# Side-chain substitutions in a minibinder against D-lyxose ketol-isomerase

The target is D-lyxose ketol-isomerase from *Legionella*.

Target sequence: MDDSSFREIIAKDEDFLIFKLNIDKDTNLPNHKPKGQTTIIPIRGKGYLTKNGDKIEIKPGTAIGLTPNDTHCLVTETSLEVLVVEIL

Starting binder sequence: NPPGVASPEEVQLIIKRIARRHLRVQLAKGRREQAEAVLRRLARELGRAEPAFQQALLEAVREEGVELDLEEINREN

Modelled complex:
Amino acid sequence: MDDSSFREIIAKDEDFLIFKLNIDKDTNLPNHKPKGQTTIIPIRGKGYLTKNGDKIEIKPGTAIGLTPNDTHCLVTETSLEVLVVEIL
Amino acid sequence: NPPGVASPEEVQLIIKRIARRHLRVQLAKGRREQAEAVLRRLARELGRAEPAFQQALLEAVREEGVELDLEEINREN
Repeated sequence: MDDSSFREIIAKDEDFLIFKLNIDKDTNLPNHKPKGQTTIIPIRGKGYLTKNGDKIEIKPGTAIGLTPNDTHCLVTETSLEVLVVEIL
Repeated sequence: NPPGVASPEEVQLIIKRIARRHLRVQLAKGRREQAEAVLRRLARELGRAEPAFQQALLEAVREEGVELDLEEINREN
């Protein structure tokens, strides 16, 4: 069974990680604590992200900020493309 | 309303901050061409979400003295 998501590294350095995350429809990605200040920018599709128990809609036109103290999981309703910028 | 969801205007400010930070860090390391390539990729993806997001990135980079080639940003694949 192929992975239901894949990550395209756009840039990586000791100070940052920038990638695009491509996720199949109806996927639940488990909780992950970011290593640093993280910004998620939805490009296409829809779903939601649980941030510290709060459900946040994922859709183009928004951005979601996460810190290392945040826990989150991501659930897709359609296939989803997001940009992720991590400042380490 | 869910906490942590930015308005479109706030997203534009976030994009500018990301772009300026990336550019300044990479220029300090002497990686101008690499930084420009990354920023062009980001501009292309952001424009797919919202044209104003692409424009916010371009504005921030221009204020830092760098001009990204729009033809390369919009180049198919």

All structures and binding effects described here are computed rather than measured.

## 1. L46Y

The L46Y mutant is predicted to bind more avidly than the starting binder and becomes the working design. In helix 2, tyrosine covers the same hydrophobic strand residues as leucine, target I41 and L83. Binder I18 moves from target V85 to I87, while binder Q26 loses its hydrogen bond to target D13 and binder L42 leaves target L83. The ring may fill the patch more fully, but the contacts do not establish this.

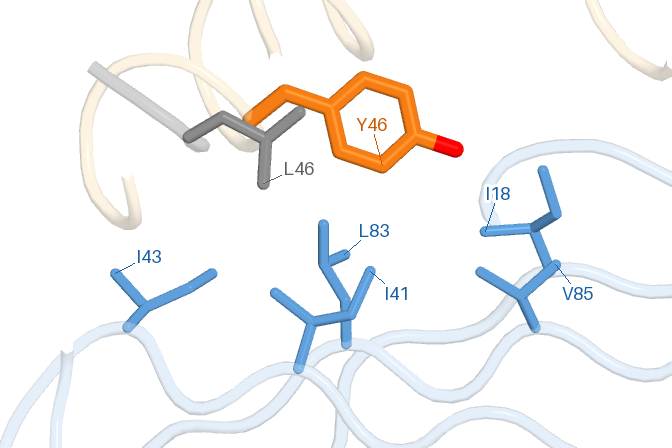
L46Y beside target I41 and L83, with the old side chain gray, the new one orange and target residues blue. Each close-up shows one of several predicted models, with close polar atoms joined by dashes; the description keeps to bonds found in a majority of the models.

## 2. F53Y

With F53Y in place, the binder is expected to hold the target about as before, and the working design is unchanged. Either ring rests against target I41 from helix 3, and the added hydroxyl finds no partner.

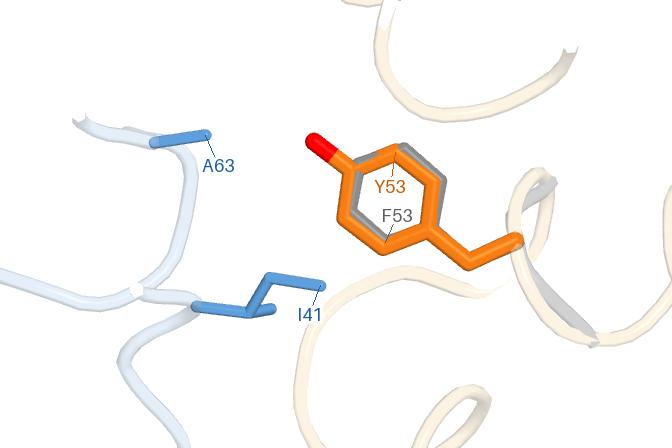
F53Y with target I41 and A63.

## 3. R41Q and L70E

The predicted verdict on R41Q with L70E is neutral, and neither is kept. In helix 2, glutamine trades arginine's salt bridge to target E8 for a hydrogen bond, still touches target I10, and removes a positive charge near target K20. Weaker pairing and reduced repulsion may cancel. Position 70, in helix 4, has no lasting target contact in either form.

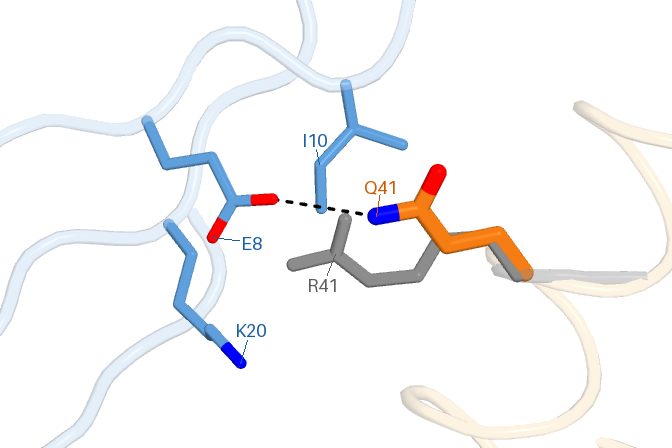
R41Q with target E8, I10 and K20.

## 4. L42F and R48Y

L42F with R48Y is a large predicted loss for binding, and both helix 2 substitutions are dropped. Phenylalanine meets target I10 and I18, as leucine does. Tyrosine gives up arginine's salt bridge to target E81 and its packing against target I43, merely grazing target R44. The binder also shifts on the target. Extra bulk at 42 or the lost contacts at 48 could be responsible.

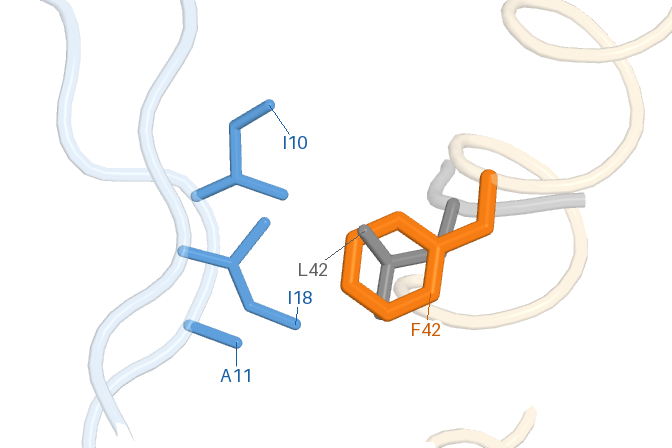
L42F with target I10, A11 and I18.

## 5. I14T and A49T

I14T with A49T probably impairs binding severely, so the working design stands. In helix 1, threonine 14 settles against target T39, which isoleucine only brushes. In helix 2, alanine 49 lies against target I43, whereas threonine hydrogen-bonds to that residue's backbone and reaches target P60. Elsewhere, binder A6, V11 and I18 lose or exchange partners. The new contacts evidently do not compensate, though neither substitution can be blamed alone.

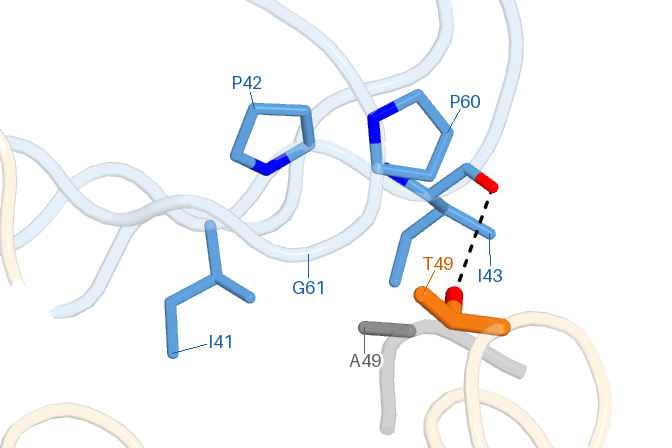
A49T with target I43, P60 and their neighbors.

## 6. A49F

As a result of A49F, much predicted affinity is lost, and the mutant is set aside. The ring leaves target I43 and spreads over target I41, P42, G61 and T62, while binder F53 loses target I41 and binder E45 loses target L83. The site appears to suit a methyl group, with a larger side chain displacing its neighbors.

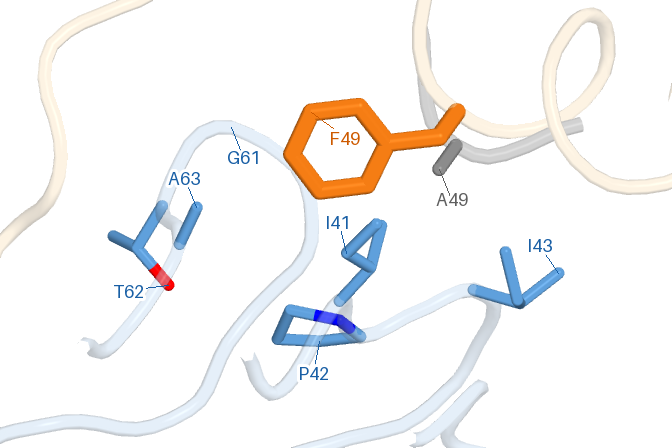
A49F with target I41, P42, I43, G61 and T62.

## 7. R41F and Y46R

The mutant carrying R41F and Y46R is likely to bind far less avidly than the working design and is not kept. No reliable bound arrangement emerges, so its contacts are unknown. Phenylalanine cannot replace the salt bridge to target E8, and arginine would bring a charge to hydrophobic target I41 and L83. Either could be costly.

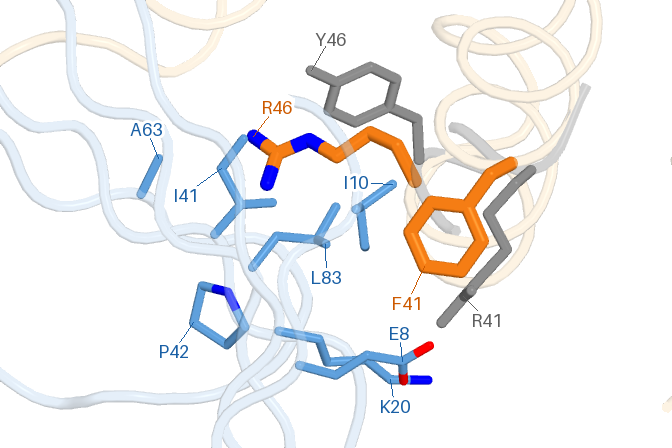
R41F and Y46R laid onto the earlier design's pose, with target E8, I10, I41 and L83.

## 8. Q26E and A49L

Once Q26E and A49L are introduced, the modelled binder holds the target much more loosely, and both are discarded. In helix 1, glutamate puts a negative charge beside target D13, which glutamine only skims. Leucine 49 adds target I41 to its contact with I43, but binder E45 loses its packing against target K20 and L83. Repulsion may contribute, and crowding at 49 would agree with the threonine and phenylalanine mutants.

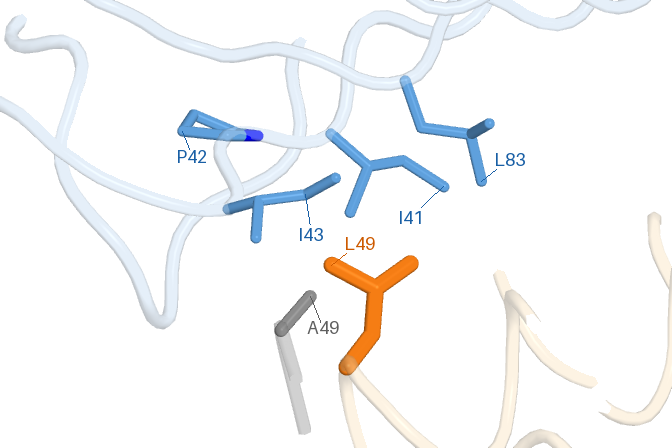
A49L with target I41, P42, I43 and L83.

## 9. R41Y

R41Y is judged destabilizing in the prediction, so arginine stays. Tyrosine retains the contact with target I10 but forms no bond to target E8. Since the glutamine mutant keeps such a bond and is tolerated, a polar link to this carboxylate seems to matter more than the charge itself.

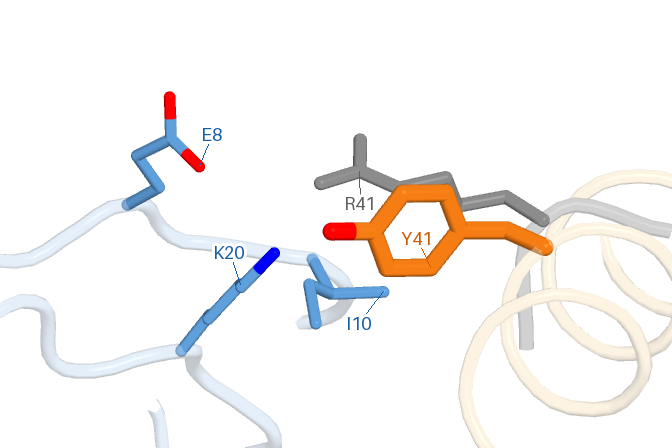
R41Y with target E8, I10 and K20.

## 10. F53Q

F53Q is computed to be binding-neutral and is not carried forward. Glutamine gives up the ring's contact with target I41. Binder Y46 also leaves that residue, while binder I15 moves onto it. Together with F53Y, this suggests that position 53 contributes little or is easily covered for.

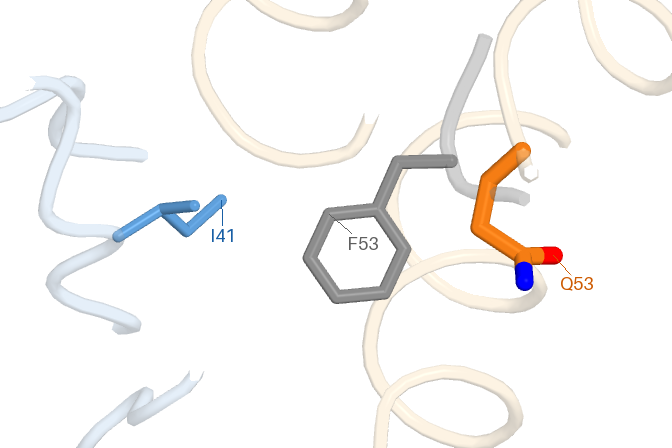
F53Q with target I41.

## 11. G4P

G4P probably makes little difference to binding, and glycine is retained. In the N-terminal loop, a backbone hydrogen bond to target G65 gives way to packing against target I56. Proline has no amide hydrogen to donate, but its nonpolar ring may offer a comparable contact.

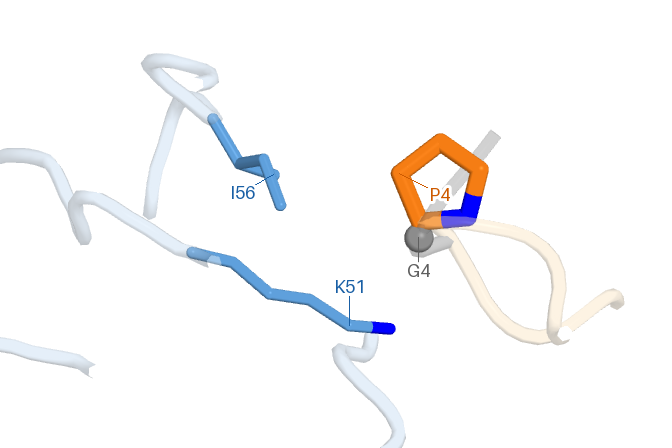
G4P with target K51 and I56.

## 12. R48E

R48E lowers the predicted affinity and is dropped. Arginine pairs with target E81 despite lying near the positive target residues K20 and R44. Glutamate pairs with target R44 instead and still touches target I43. The two salt bridges are apparently not equivalent, perhaps because glutamate adds negative charge where binder E45 already sits close to target E81.

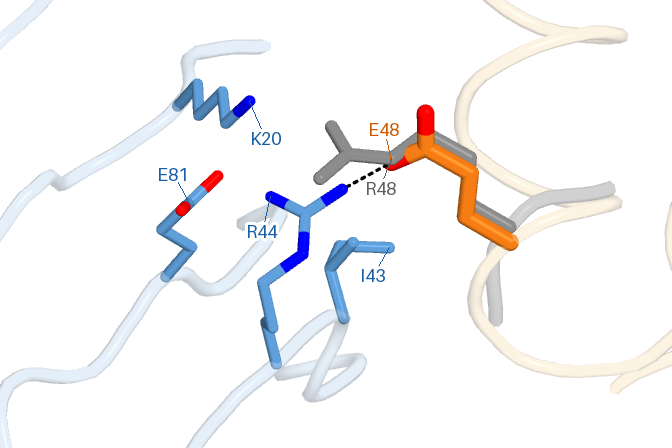
R48E with target K20, I43, R44 and E81.

## 13. S7G and Y46L

The mutant combining S7G and Y46L is predicted to bind more avidly and becomes the working design. The restored leucine covers target I41 and L83, as tyrosine does. In the loop before helix 1, serine 7 has no persistent target contact, while glycine lightly touches target G61. The binder repositions: its V11 moves from target I41 to T62 and A63, and its I18 from target F16 and I87 to T39.

Because position 46 has reverted, comparison with the starting binder isolates S7G, and the predicted gain there is large. Glycine may let the loop settle more favorably, although its own contact is too faint to explain the effect.

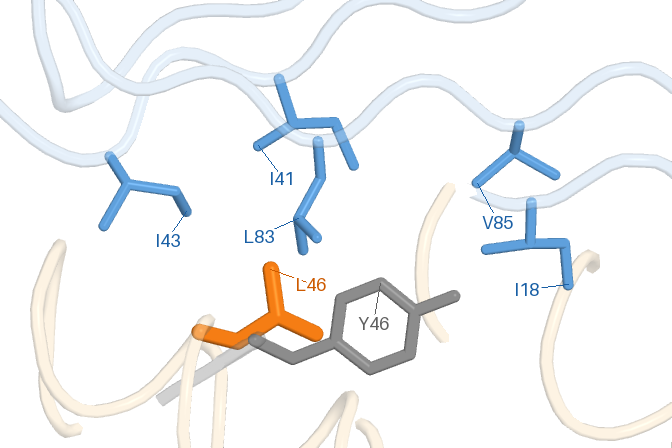
Y46L with target I41, L83 and their neighbors.

## 14. P8Y

With P8Y, the binder is expected to hold the target far more loosely, so proline remains. At the start of helix 1, proline only grazes target G61, whereas tyrosine forms a backbone hydrogen bond to it. Farther away, binder V25 loses target F16 and binder R31 loses its salt bridge to target E14. Proline's rigidity may help orient the whole helix.

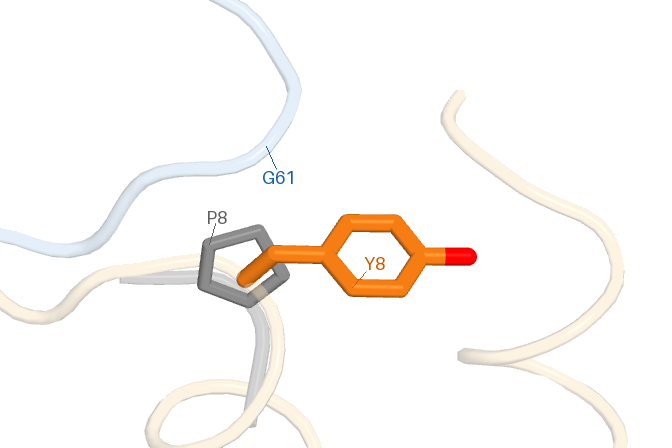
P8Y with target G61.

## 15. R21Y and K29L

The computed verdict on R21Y with K29L, both in helix 1, is destabilizing, and neither is kept. Arginine 21 lies across target F16 and I87, but tyrosine retains only F16. Leucine 29 forfeits lysine's salt bridges to target E14 and D15, and binder V25 loses its hold on target D15 and F16. Removing positive charge near this acidic loop is a plausible cause, though the two effects cannot be separated.

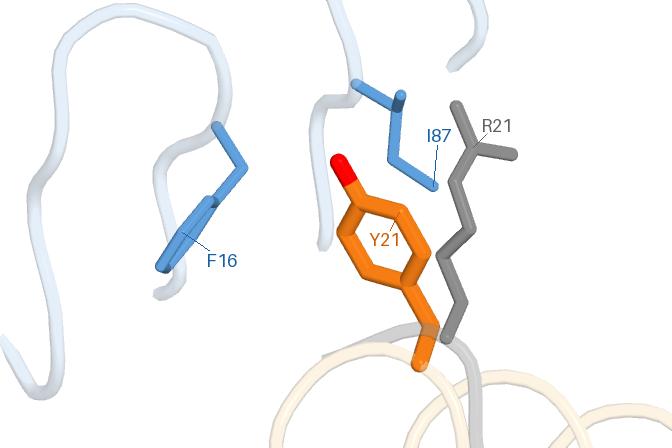
R21Y with target F16 and I87.

## 16. V38I

V38I is a predicted loss for binding, and the working design stands. Both side chains meet target A11 from helix 2, but with isoleucine, binder I18, V25 and Q26 lose contacts with target T39, D15 and F16, respectively. The extra carbon may nudge helix 1 out of place.

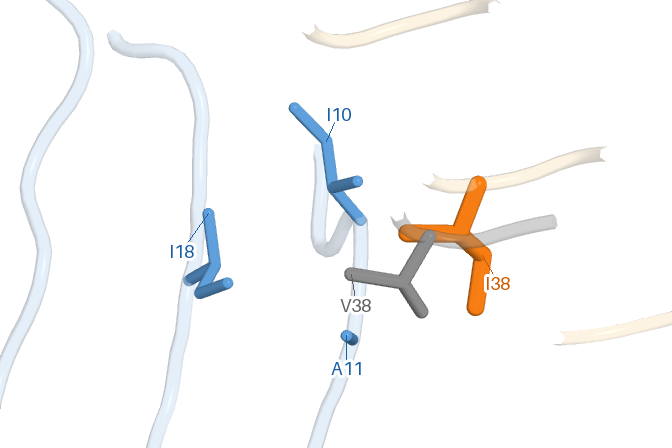
V38I with target I10, A11 and I18.

## 17. I14V and R48K

I14V with R48K probably impairs binding, and both are discarded. Valine 14, like isoleucine, makes only glancing contact with target T39. Lysine 48 still touches target I43 and remains near target K20, but lacks the salt bridge to target E81. Every losing mutant at 48 lacks this bridge, which suggests it matters, although I14V may share the cost here.

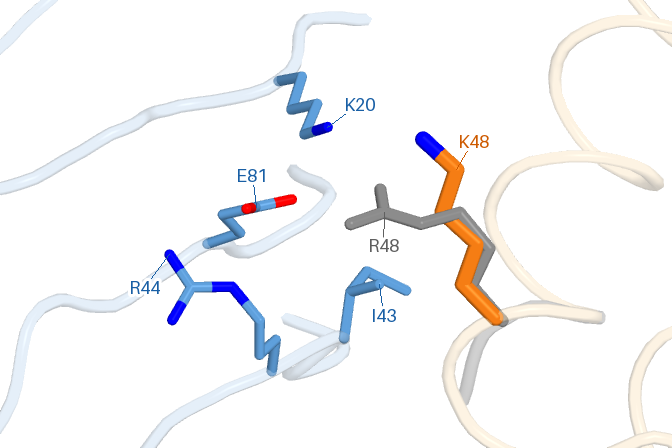
R48K with target K20, I43, R44 and E81.

## The final design and what the target favors

The best design is mutant 13, which differs from the starting binder only by S7G and is predicted to bind far better.

Final binder sequence: NPPGVAGPEEVQLIIKRIARRHLRVQLAKGRREQAEAVLRRLARELGRAEPAFQQALLEAVREEGVELDLEEINREN

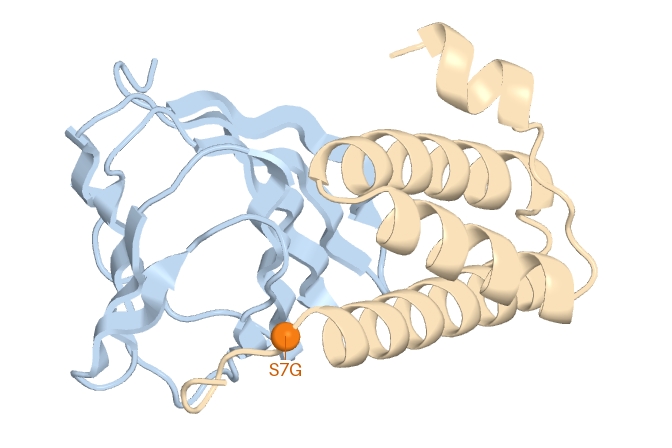
The final complex, with the target pale blue, the binder pale orange and the S7G site marked by orange spheres.

The predictions favor hydrophobic coverage of the target's strands by helices 1 and 2. Binder I18 meets target T39 and V85, binder L42 meets target I10, I18 and L83, and binder position 46, as leucine or tyrosine, covers target I41 and L83. Small side chains suit the close approaches, with alanine at binder 49 and valine at binder 38. Glycine 7 and proline 8 are favored where helix 1 begins, while positions 4 and 53 tolerate the changes tried.

Around this core, the predictions favor a hydrogen-bond donor at binder 41 for target E8 and arginine at binder 48 for target E81. Binder R21 rests against target F16 and I87, and binder K29 and R31 pair with the acidic target stretch D13 to D15. The changes to avoid are added bulk at 38 or 49, aromatic rings at 8 or 41, and loss of the polar partners for these carboxylates.